# Reshaping a minibinder against a DUF1904 protein

The starting design is a 70-residue minibinder that lays its β-strands across a helical face of its target, a DUF1904 domain-containing protein from Clostridiaceae. All structures and binding effects here come from computation, not experiment.

Target sequence: MLTISLHFPRCSGHERKNRLIKSIVFRVAGRFSLPDQDVRVIFYESEFRSDMEPNLGDFIHIDVVSCPPLVLEEKKALAEILKDEINIFSGTKVDDVSIFIMNSDCESFFE

Starting design: PVDLKKYYNQDLTFAEKNNKLILVSVYPSKDGSDEPRVDLRIVMRSGNYDLYKDISIEEAERRVDAVLAQ

Predicted structure:
């Protein structure tokens, strides 16, 4: 189970966001041999951010929670997929992307 | 065979088949031509993808047909 929370500044394009979510689910589920339903992606937009300058230096932040735990090699592979998808979504290389990958045991996951 | 002209002036279109995700955008030419342009991305379960920007309708249809015939 992978939960991926994408934190963007305000941006437009409902279908563009939907394409981003679908491509992340498709690539991540394929890379880690998971059912698509075991990769959950949420797109968040925020107005109030520490980078309040609207057209300069905006950062994109990604939180990932994984159960079972990922090893370092798997974390690196996941981060590369996410960065690549962010670049495609943005239409350019985005330098300020942060990704925090948190491991959990599956006893902490409730459905 | 696919007919991508149905998606003209649609910014975002996608389909899934044969373990591939196909993302298509069909848009007006910048130069005033009446022939639409296409951005095409074909994503594989390996995580690799092919990306074709600003191609003709005919080229895009040929590539999508090849994927669907697999």
């Amino acid at each position: 189970m992978l939960t991926i929370s994408l934190h963007f500044p305000r941006c437009s394009g409902h279908e563009r966001k939907n394409r981003l979510i679908k491509s992340i689910v498709f690539r991540v589920a394929g890379r880690f041999s998971l059912p698509d339903q075991d990769v959950r992606v949420i797109f968040y937009e925020s107005e109030f951010r520490s980078d309040m300058e609207p057209n300069l230096g905006d950062f994109i932040h990604i939180d990932v929670v994984s159960c079972p735990p990922l090893v370092l090699e798997e974390k690196k592979a996941l981060a590369e997929i996410l960065k690549d998808e962010i670049n495609i979504f943005s239409g350019t290389k985005v330098d300020d992307v942060s990704i925090f990958i948190m491991n959990s045991d599956c006893e902490s996951f409730f459905e | 065979p696919v007919d991508l002209k149905k998606y003209y002036n649609q910014d975002l279109t996608f389909a899934e088949k044969n373990n591939k995700l196909i993302l298509v955008s069909v848009y007006p030419s910048k130069d005033g031509s009446d022939e639409p342009r296409v951005d095409l991305r074909i994503v594989m379960r390996s995580g690799n993808y092919d990306l074709y920007k600003d191609i003709s309708i005919e080229e895009a249809e040929r590539r999508v047909d090849a994927v669907l015939a697999q």

The binder's Leu21 rests against target Lys22, Ser23 and Phe26, its Leu23 against target Arg19, and its Val43 against target Phe26 and Arg27. Binder Arg41 and Arg45 form salt bridges with target Glu85 and Asp36, respectively. Hydrogen bonds join the backbone of binder Gly47 to target Arg27, and binder Tyr49 to target Asp84.

Each round makes one swap in the working design, meaning the best binder so far.

## Thr13→Ile

Does the Thr13→Ile variant bind the target better or worse than the starting design?

Better; predicted binding improves. On the binder's first strand, threonine only grazes target Arg19, whereas isoleucine settles against target Asn18, Arg19 and Lys22. Binder Glu16 also gains a salt bridge with target Lys22. Arginine and lysine carry their charges on long hydrocarbon stems, which probably suit a nonpolar neighbour. Ile13 joins the working design.

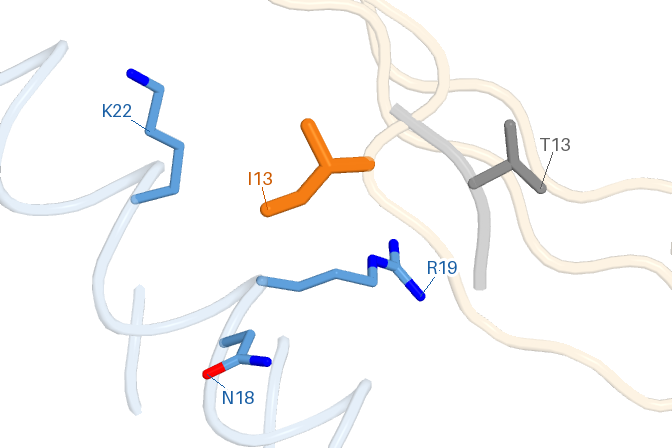
Thr13→Ile, with the old side chain in gray, the new one in orange, and target Asn18, Arg19 and Lys22 in blue. These views use one predicted model apiece and draw its polar contacts as dashes; some don't hold up in repeat predictions, and the text doesn't count them.

## Asp11→Val

Does Asp11→Val gain or lose affinity compared with the working design?

Neither; computed affinity is about the same. The first-strand aspartate lies against target Arg16 and Arg19. Valine keeps only the Arg19 contact, while binder Val24 gains a backbone hydrogen bond to that arginine. The loss and gain may offset each other. Asp11 stays.

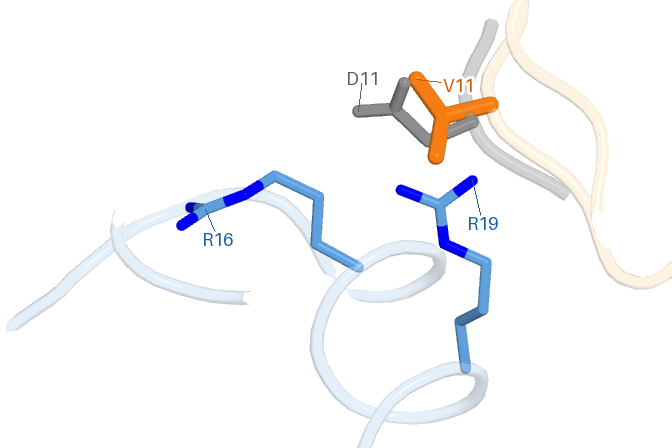
Asp11→Val beside target Arg16 and Arg19.

## Leu12→Glu

Does Leu12→Glu retain, exceed or fall short of the working design's binding?

It is predicted to fall short. Leucine, on the first strand, just brushes target Arg19, and glutamate makes fuller contact with target Arg16 and Arg19. An acid beside arginines looks attractive, so the contacts do not explain the drop. One possibility is that glutamate supports the strand less well. The swap is dropped.

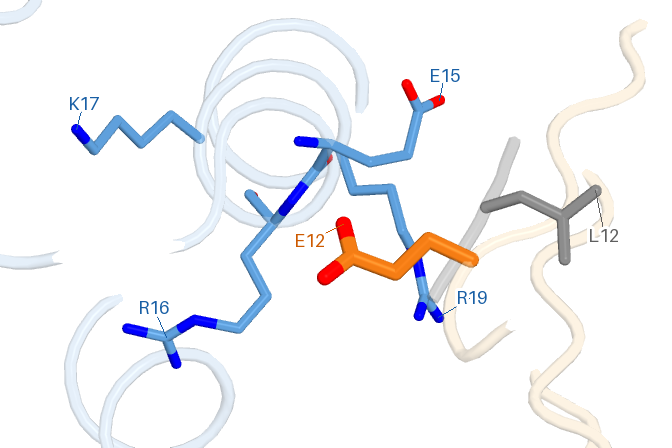
Leu12→Glu with target Glu15, Arg16, Lys17 and Arg19.

## Glu16→Lys

Were the binder to carry Glu16→Lys, how would it fare?

Far worse than the working design, by prediction. This first-strand glutamate pairs with target Lys22 and leans on target Phe26, though it sits near the like charge of target Asp36. Lysine keeps the Phe26 contact and bridges to Asp36 instead.

Elsewhere, binder Asp11 meets target Glu15 and binder Arg45 hydrogen-bonds to the backbone of target Phe26, but binder Ile13 loses its hold on target Asn18, Arg19 and Lys22. The new contacts seem a poor trade for those around Lys22. Glu16 remains.

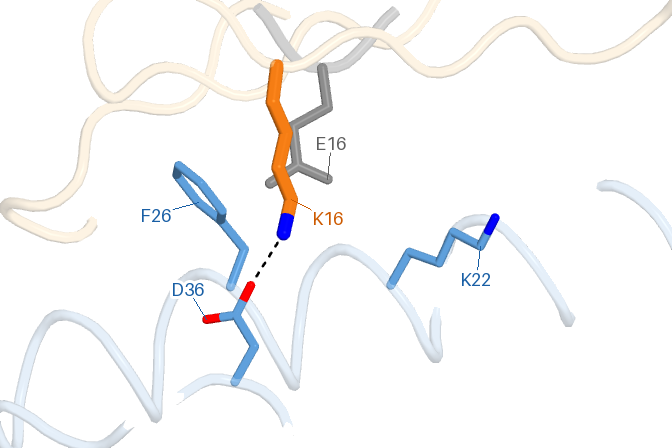
Glu16→Lys among target Lys22, Phe26 and Asp36.

## Glu16→Asp

If Glu16→Asp were the only difference from the working design, would binding remain the same?

No, modelled binding decreases sharply. Aspartate keeps the negative charge but makes no lasting target contact, giving up both the bridge to target Lys22 and the contact with target Phe26. Binder Asp11 and Arg45 gain the same contacts as in the previous round, without rescuing the design. Aspartate is one carbon shorter than glutamate, which suggests that reach matters here as well as charge. The working design keeps Glu16.

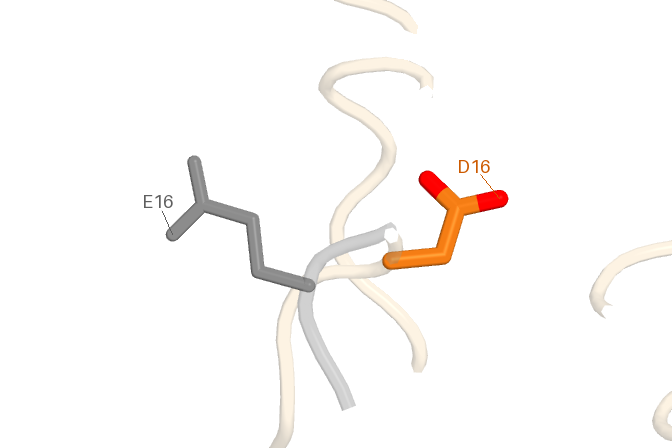
Glu16→Asp, with the old binder laid onto the new pose and no target residue near enough to draw.

## Phe14→Tyr

Does Phe14→Tyr reduce the binder's affinity for the target?

No, it leaves predicted affinity roughly as it is. Neither ring makes a persistent target contact from this first-strand position, so tyrosine's added hydroxyl presumably has little to offer or disturb at the interface. Phe14 is retained.

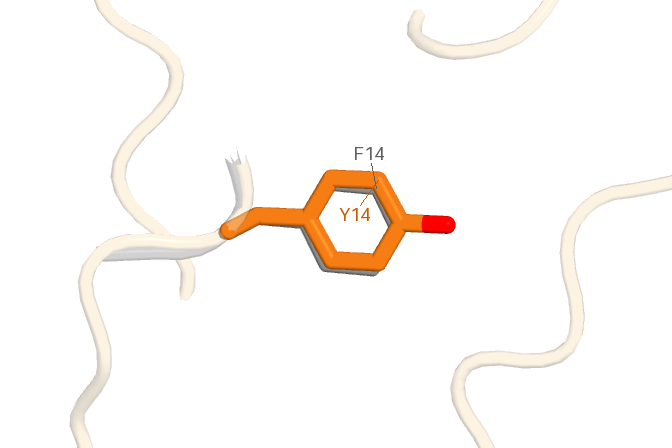
Phe14→Tyr, with no target residue close enough to be shown.

## Leu12→Val

For someone weighing an order of the Leu12→Val variant, does it bind better or worse than the working design?

Better; computed binding improves. Valine, like leucine, only skims target Arg19, and the new contacts appear elsewhere. Binder Asp11 gains a backbone hydrogen bond to target Glu15, and binder Ser25 gains a hydrogen bond to target Arg19. Valine is compact and branches next to the backbone, a shape that favors β-strands, so it may help position the surrounding residues. Val12 is carried forward with Ile13.

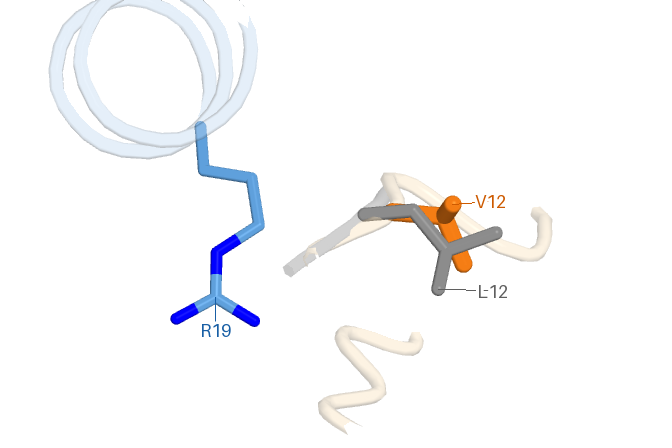
Leu12→Val next to target Arg19.

## Ile13→Trp

Is affinity gained or lost with Ile13→Trp?

The variant is predicted to lose affinity. In the working design, isoleucine lies against target Arg19 and Lys22, and tryptophan holds only Lys22. Binder Arg41 gains a hydrogen bond to target Ser23, but binder Asp11 loses its backbone bond to target Glu15. The broad, rigid ring probably fits these side chains less well than isoleucine does. Ile13 stays.

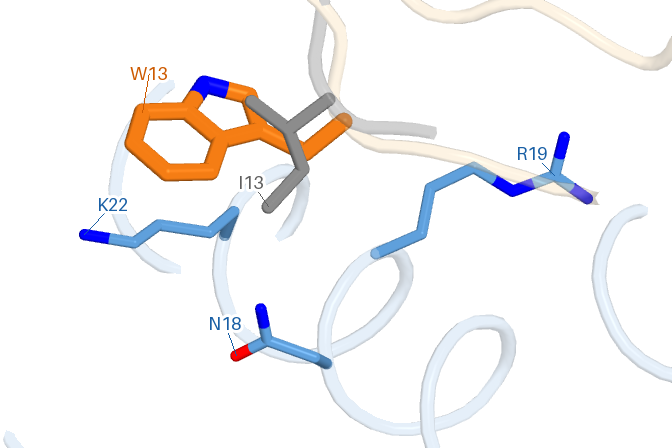
Ile13→Trp with target Asn18, Arg19 and Lys22.

## Leu21→Phe

Does Leu21→Phe match the working design's binding, exceed it or fall short?

It falls far short in the prediction. From the second strand, leucine nestles against target Lys22, Ser23 and Phe26. With phenylalanine, the binder cannot be placed reliably on the target, so there are no new contacts to interpret. The site may need leucine's particular size and shape, which a larger, flat ring cannot supply. The swap is set aside.

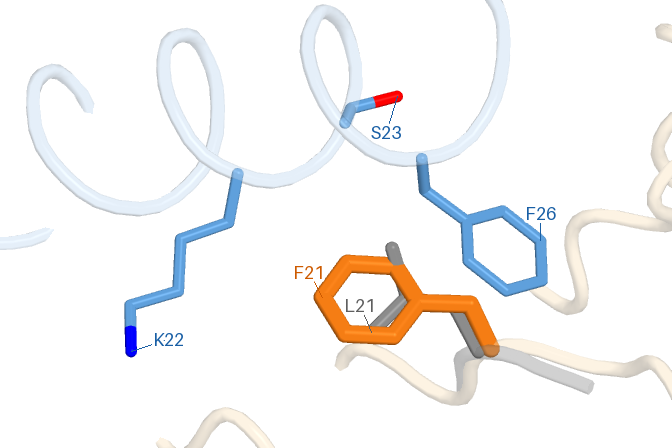
Leu21→Phe with target Lys22, Ser23 and Phe26.

## Val12→Tyr

How would the binder fare if it carried Val12→Tyr?

It is expected to do worse than the working design. Tyrosine has the same glancing contact with target Arg19 as valine. However, binder Asp11 loses its backbone bond to target Glu15 and its contact with target Arg16, and binder Ser25 loses its bond to target Arg19. The hydrogen bonds that arrived with valine leave with it, supporting the idea that this position acts indirectly. Val12 remains.

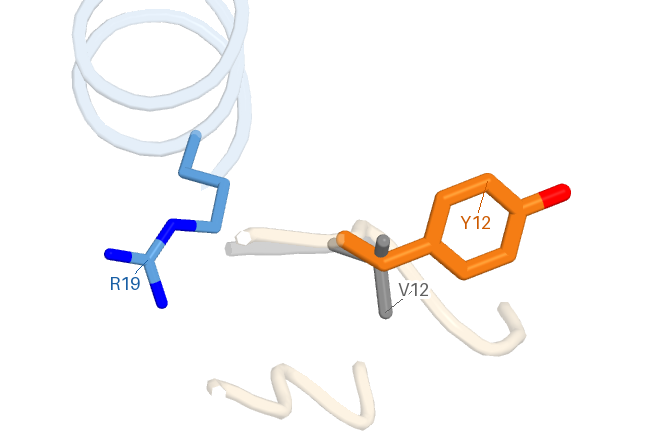
Val12→Tyr beside target Arg19.

## Glu16→Lys with Val12 in place

If Glu16→Lys were the only change to a working design that now includes Val12, would binding stay the same?

No, predicted binding drops steeply. Glutamate's contacts with target Lys22 and Phe26 disappear, and this time lysine finds no stable partner. Binder Asp11 trades target Arg16 for Glu15, binder Arg45 gains a bond to the backbone of target Phe26, and binder Ser25 loses its bond to target Arg19. Every swap tried at position 16 removes the bridge to target Lys22, making that loss a plausible common cause. Glu16 is kept.

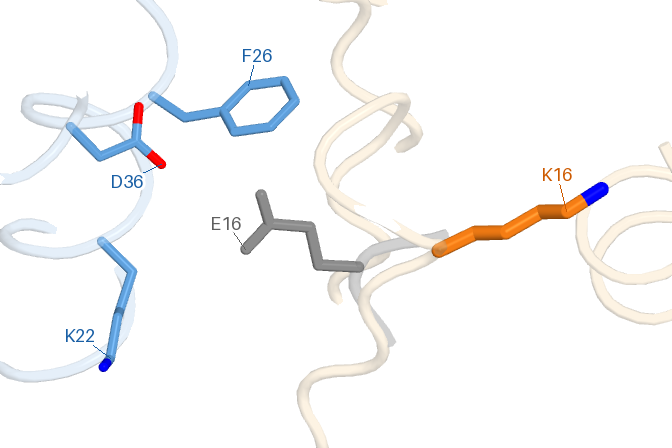
Glu16→Lys shown with target Lys22, Phe26 and Asp36.

## Val12→Trp

Does Val12→Trp reduce affinity for the target?

Yes, it greatly reduces computed affinity. A faint contact with target Arg19 gives way to a faint one with target Glu15. Binder Asp11 loses its backbone bond to Glu15 and its contact with Arg19, and binder Ser25 no longer bonds to Arg19. As with tyrosine, a bulky ring seems to unsettle nearby interactions while adding little of its own. The working design is unchanged.

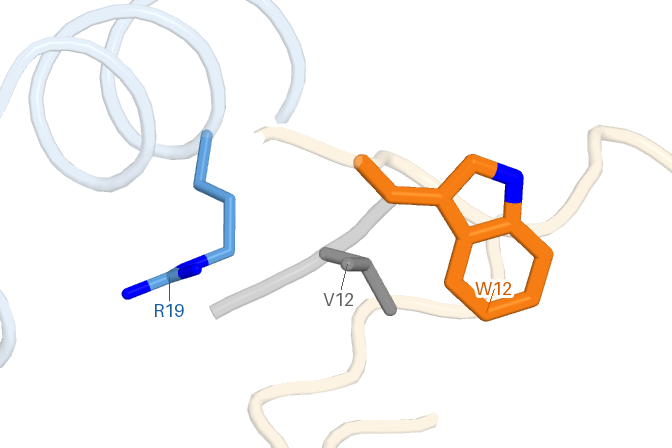
Val12→Trp near target Arg19.

## Val43→Phe

Would a binder ordered with Val43→Phe bind better or worse than the working design?

Much worse; modelled binding drops heavily. Valine on the third strand sits against target Phe26 and Arg27. Phenylalanine could in principle stack with either, but the variant yields no trustworthy bound arrangement. Lack of room for the ring is a reasonable guess, though no new contacts are available to confirm it. Val43 stays.

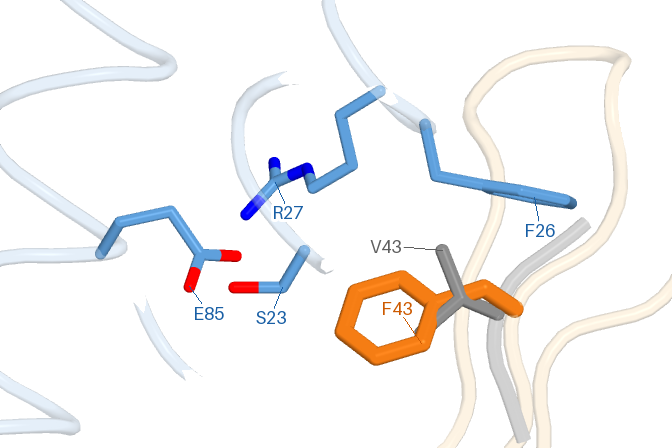
Val43→Phe with target Ser23, Phe26, Arg27 and Glu85.

## Val24→Glu

Does the binder gain or lose affinity with Val24→Glu?

It loses a great deal of predicted affinity. Both side chains make only marginal contact with target Arg19 from the second strand. The losses appear on the first, where binder Asp11 gives up its backbone bond to target Glu15 and its contact with target Arg16, and binder Ile13 parts from target Arg19. Replacing a nonpolar, strand-favoring residue with a charged one may disturb the sheet that presents these side chains. The swap is not kept.

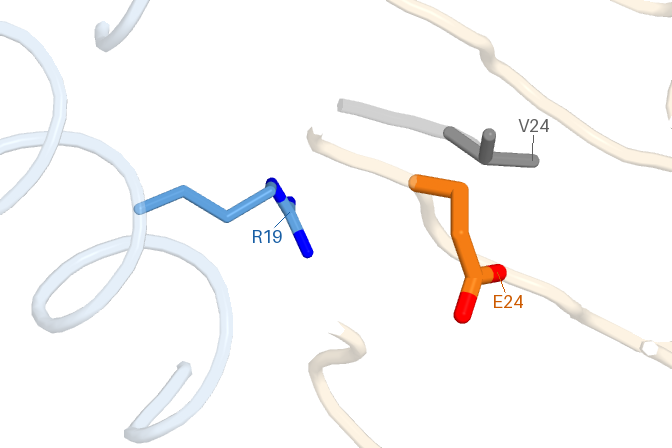
Val24→Glu alongside target Arg19.

## Arg41→Ile

With Arg41→Ile, does binding hold level with the working design, exceed it or fall short?

It falls short by a wide computed margin. This third-strand arginine bridges to target Glu85 while sitting near the like charge of target Arg27. Isoleucine removes that possible repulsion along with the bridge, and only grazes target Arg19 and Ile88. Binder Arg45 gains a bond to the backbone of target Phe26, but the lost bridge appears to matter more. Arg41 remains.

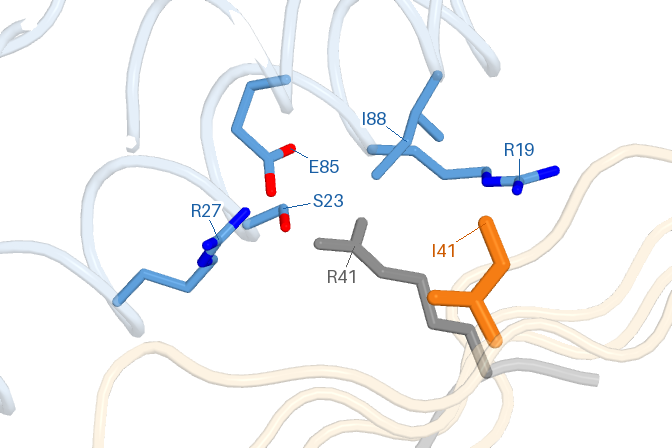
Arg41→Ile with target Arg19, Ser23, Arg27, Glu85 and Ile88.

## Leu21→Thr

Were the binder to carry Leu21→Thr, how would it compare with the working design?

It is expected to fare far worse. Leucine fits against target Lys22, Ser23 and Phe26, whereas threonine leaves the binder's placement uncertain. A short, polar side chain probably cannot fill the same space. Together with the phenylalanine result, this suggests a need for a nonpolar side chain of intermediate size. Leu21 is retained.

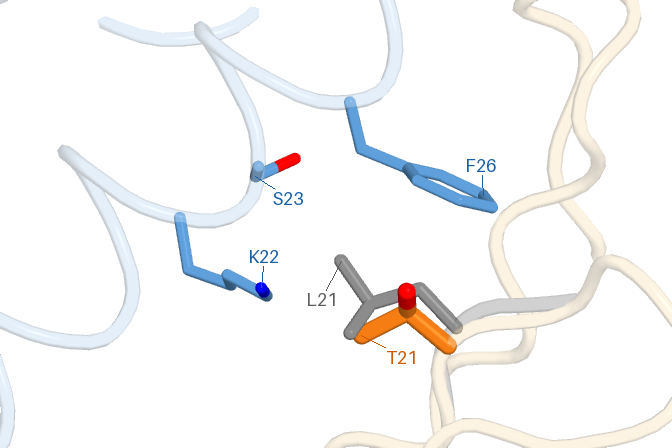
Leu21→Thr beside target Lys22, Ser23 and Phe26.

## Gln10→Arg

If Gln10→Arg were the sole difference from the working design, would binding remain the same?

No, it is predicted to increase. Glutamine, on the first strand, scarcely reaches target Glu15. Arginine lies along that glutamate and forms a salt bridge with it, so its extra length and positive charge probably account for the gain. Arg10 enters the working design.

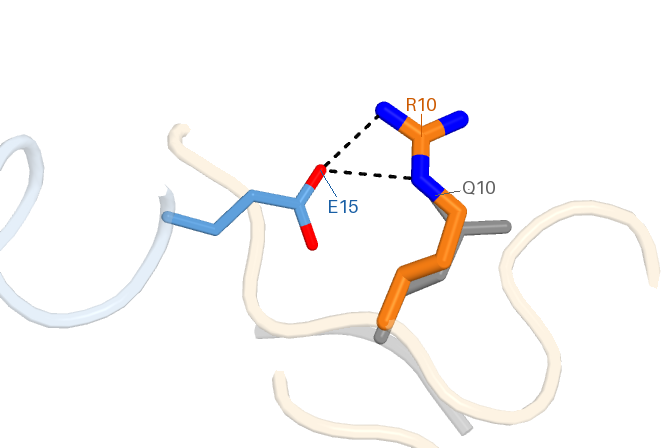
Gln10→Arg next to target Glu15.

## Gln10→Arg/Leu12→Val/Thr13→Ile

Which design comes out best overall?

It is the one carrying Gln10→Arg/Leu12→Val/Thr13→Ile, all on the first strand. Its predicted binding is far better than the starting design's, and its interface is modelled with confidence.

Final design: PVDLKKYYNRDVIFAEKNNKLILVSVYPSKDGSDEPRVDLRIVMRSGNYDLYKDISIEEAERRVDAVLAQ

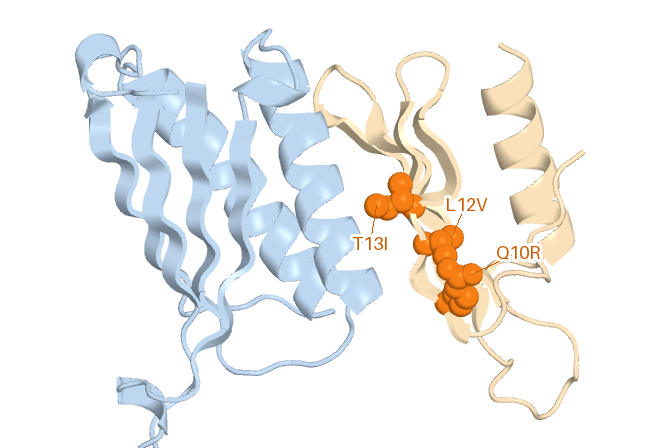
The whole final complex, with the target in pale blue, the binder in pale orange and the side chains that differ from the start as orange spheres.

## What does this target want from a binder?

The predictions favor moderately sized aliphatic side chains against the helix that carries target Arg19, Lys22, Phe26 and Arg27. Binder Ile13, Leu21 and Val43 fill that role. Around them, the predictions favor charged side chains long enough to reach a partner: binder Arg10 for target Glu15, binder Glu16 for target Lys22, and binder Arg41 for target Glu85. The last two are preferred even with a like charge nearby.

Valine is favored at binder positions 12 and 24, probably as support for the sheet. Binder Asp11 bonds to target Glu15 through its backbone and bridges to target Arg19 in the final design, although valine does about as well there in an earlier one. Binder Leu23, Ser25, Arg45, Gly47 and Tyr49 also make contacts, but no swap tests them.

The predictions argue against aromatic rings at binder positions 12, 13, 21 and 43, a small polar residue at 21, and glutamate at 12 or 24. They also disfavor trading binder Arg41's salt bridge for a nonpolar side chain, and shortening binder Glu16 or reversing its charge.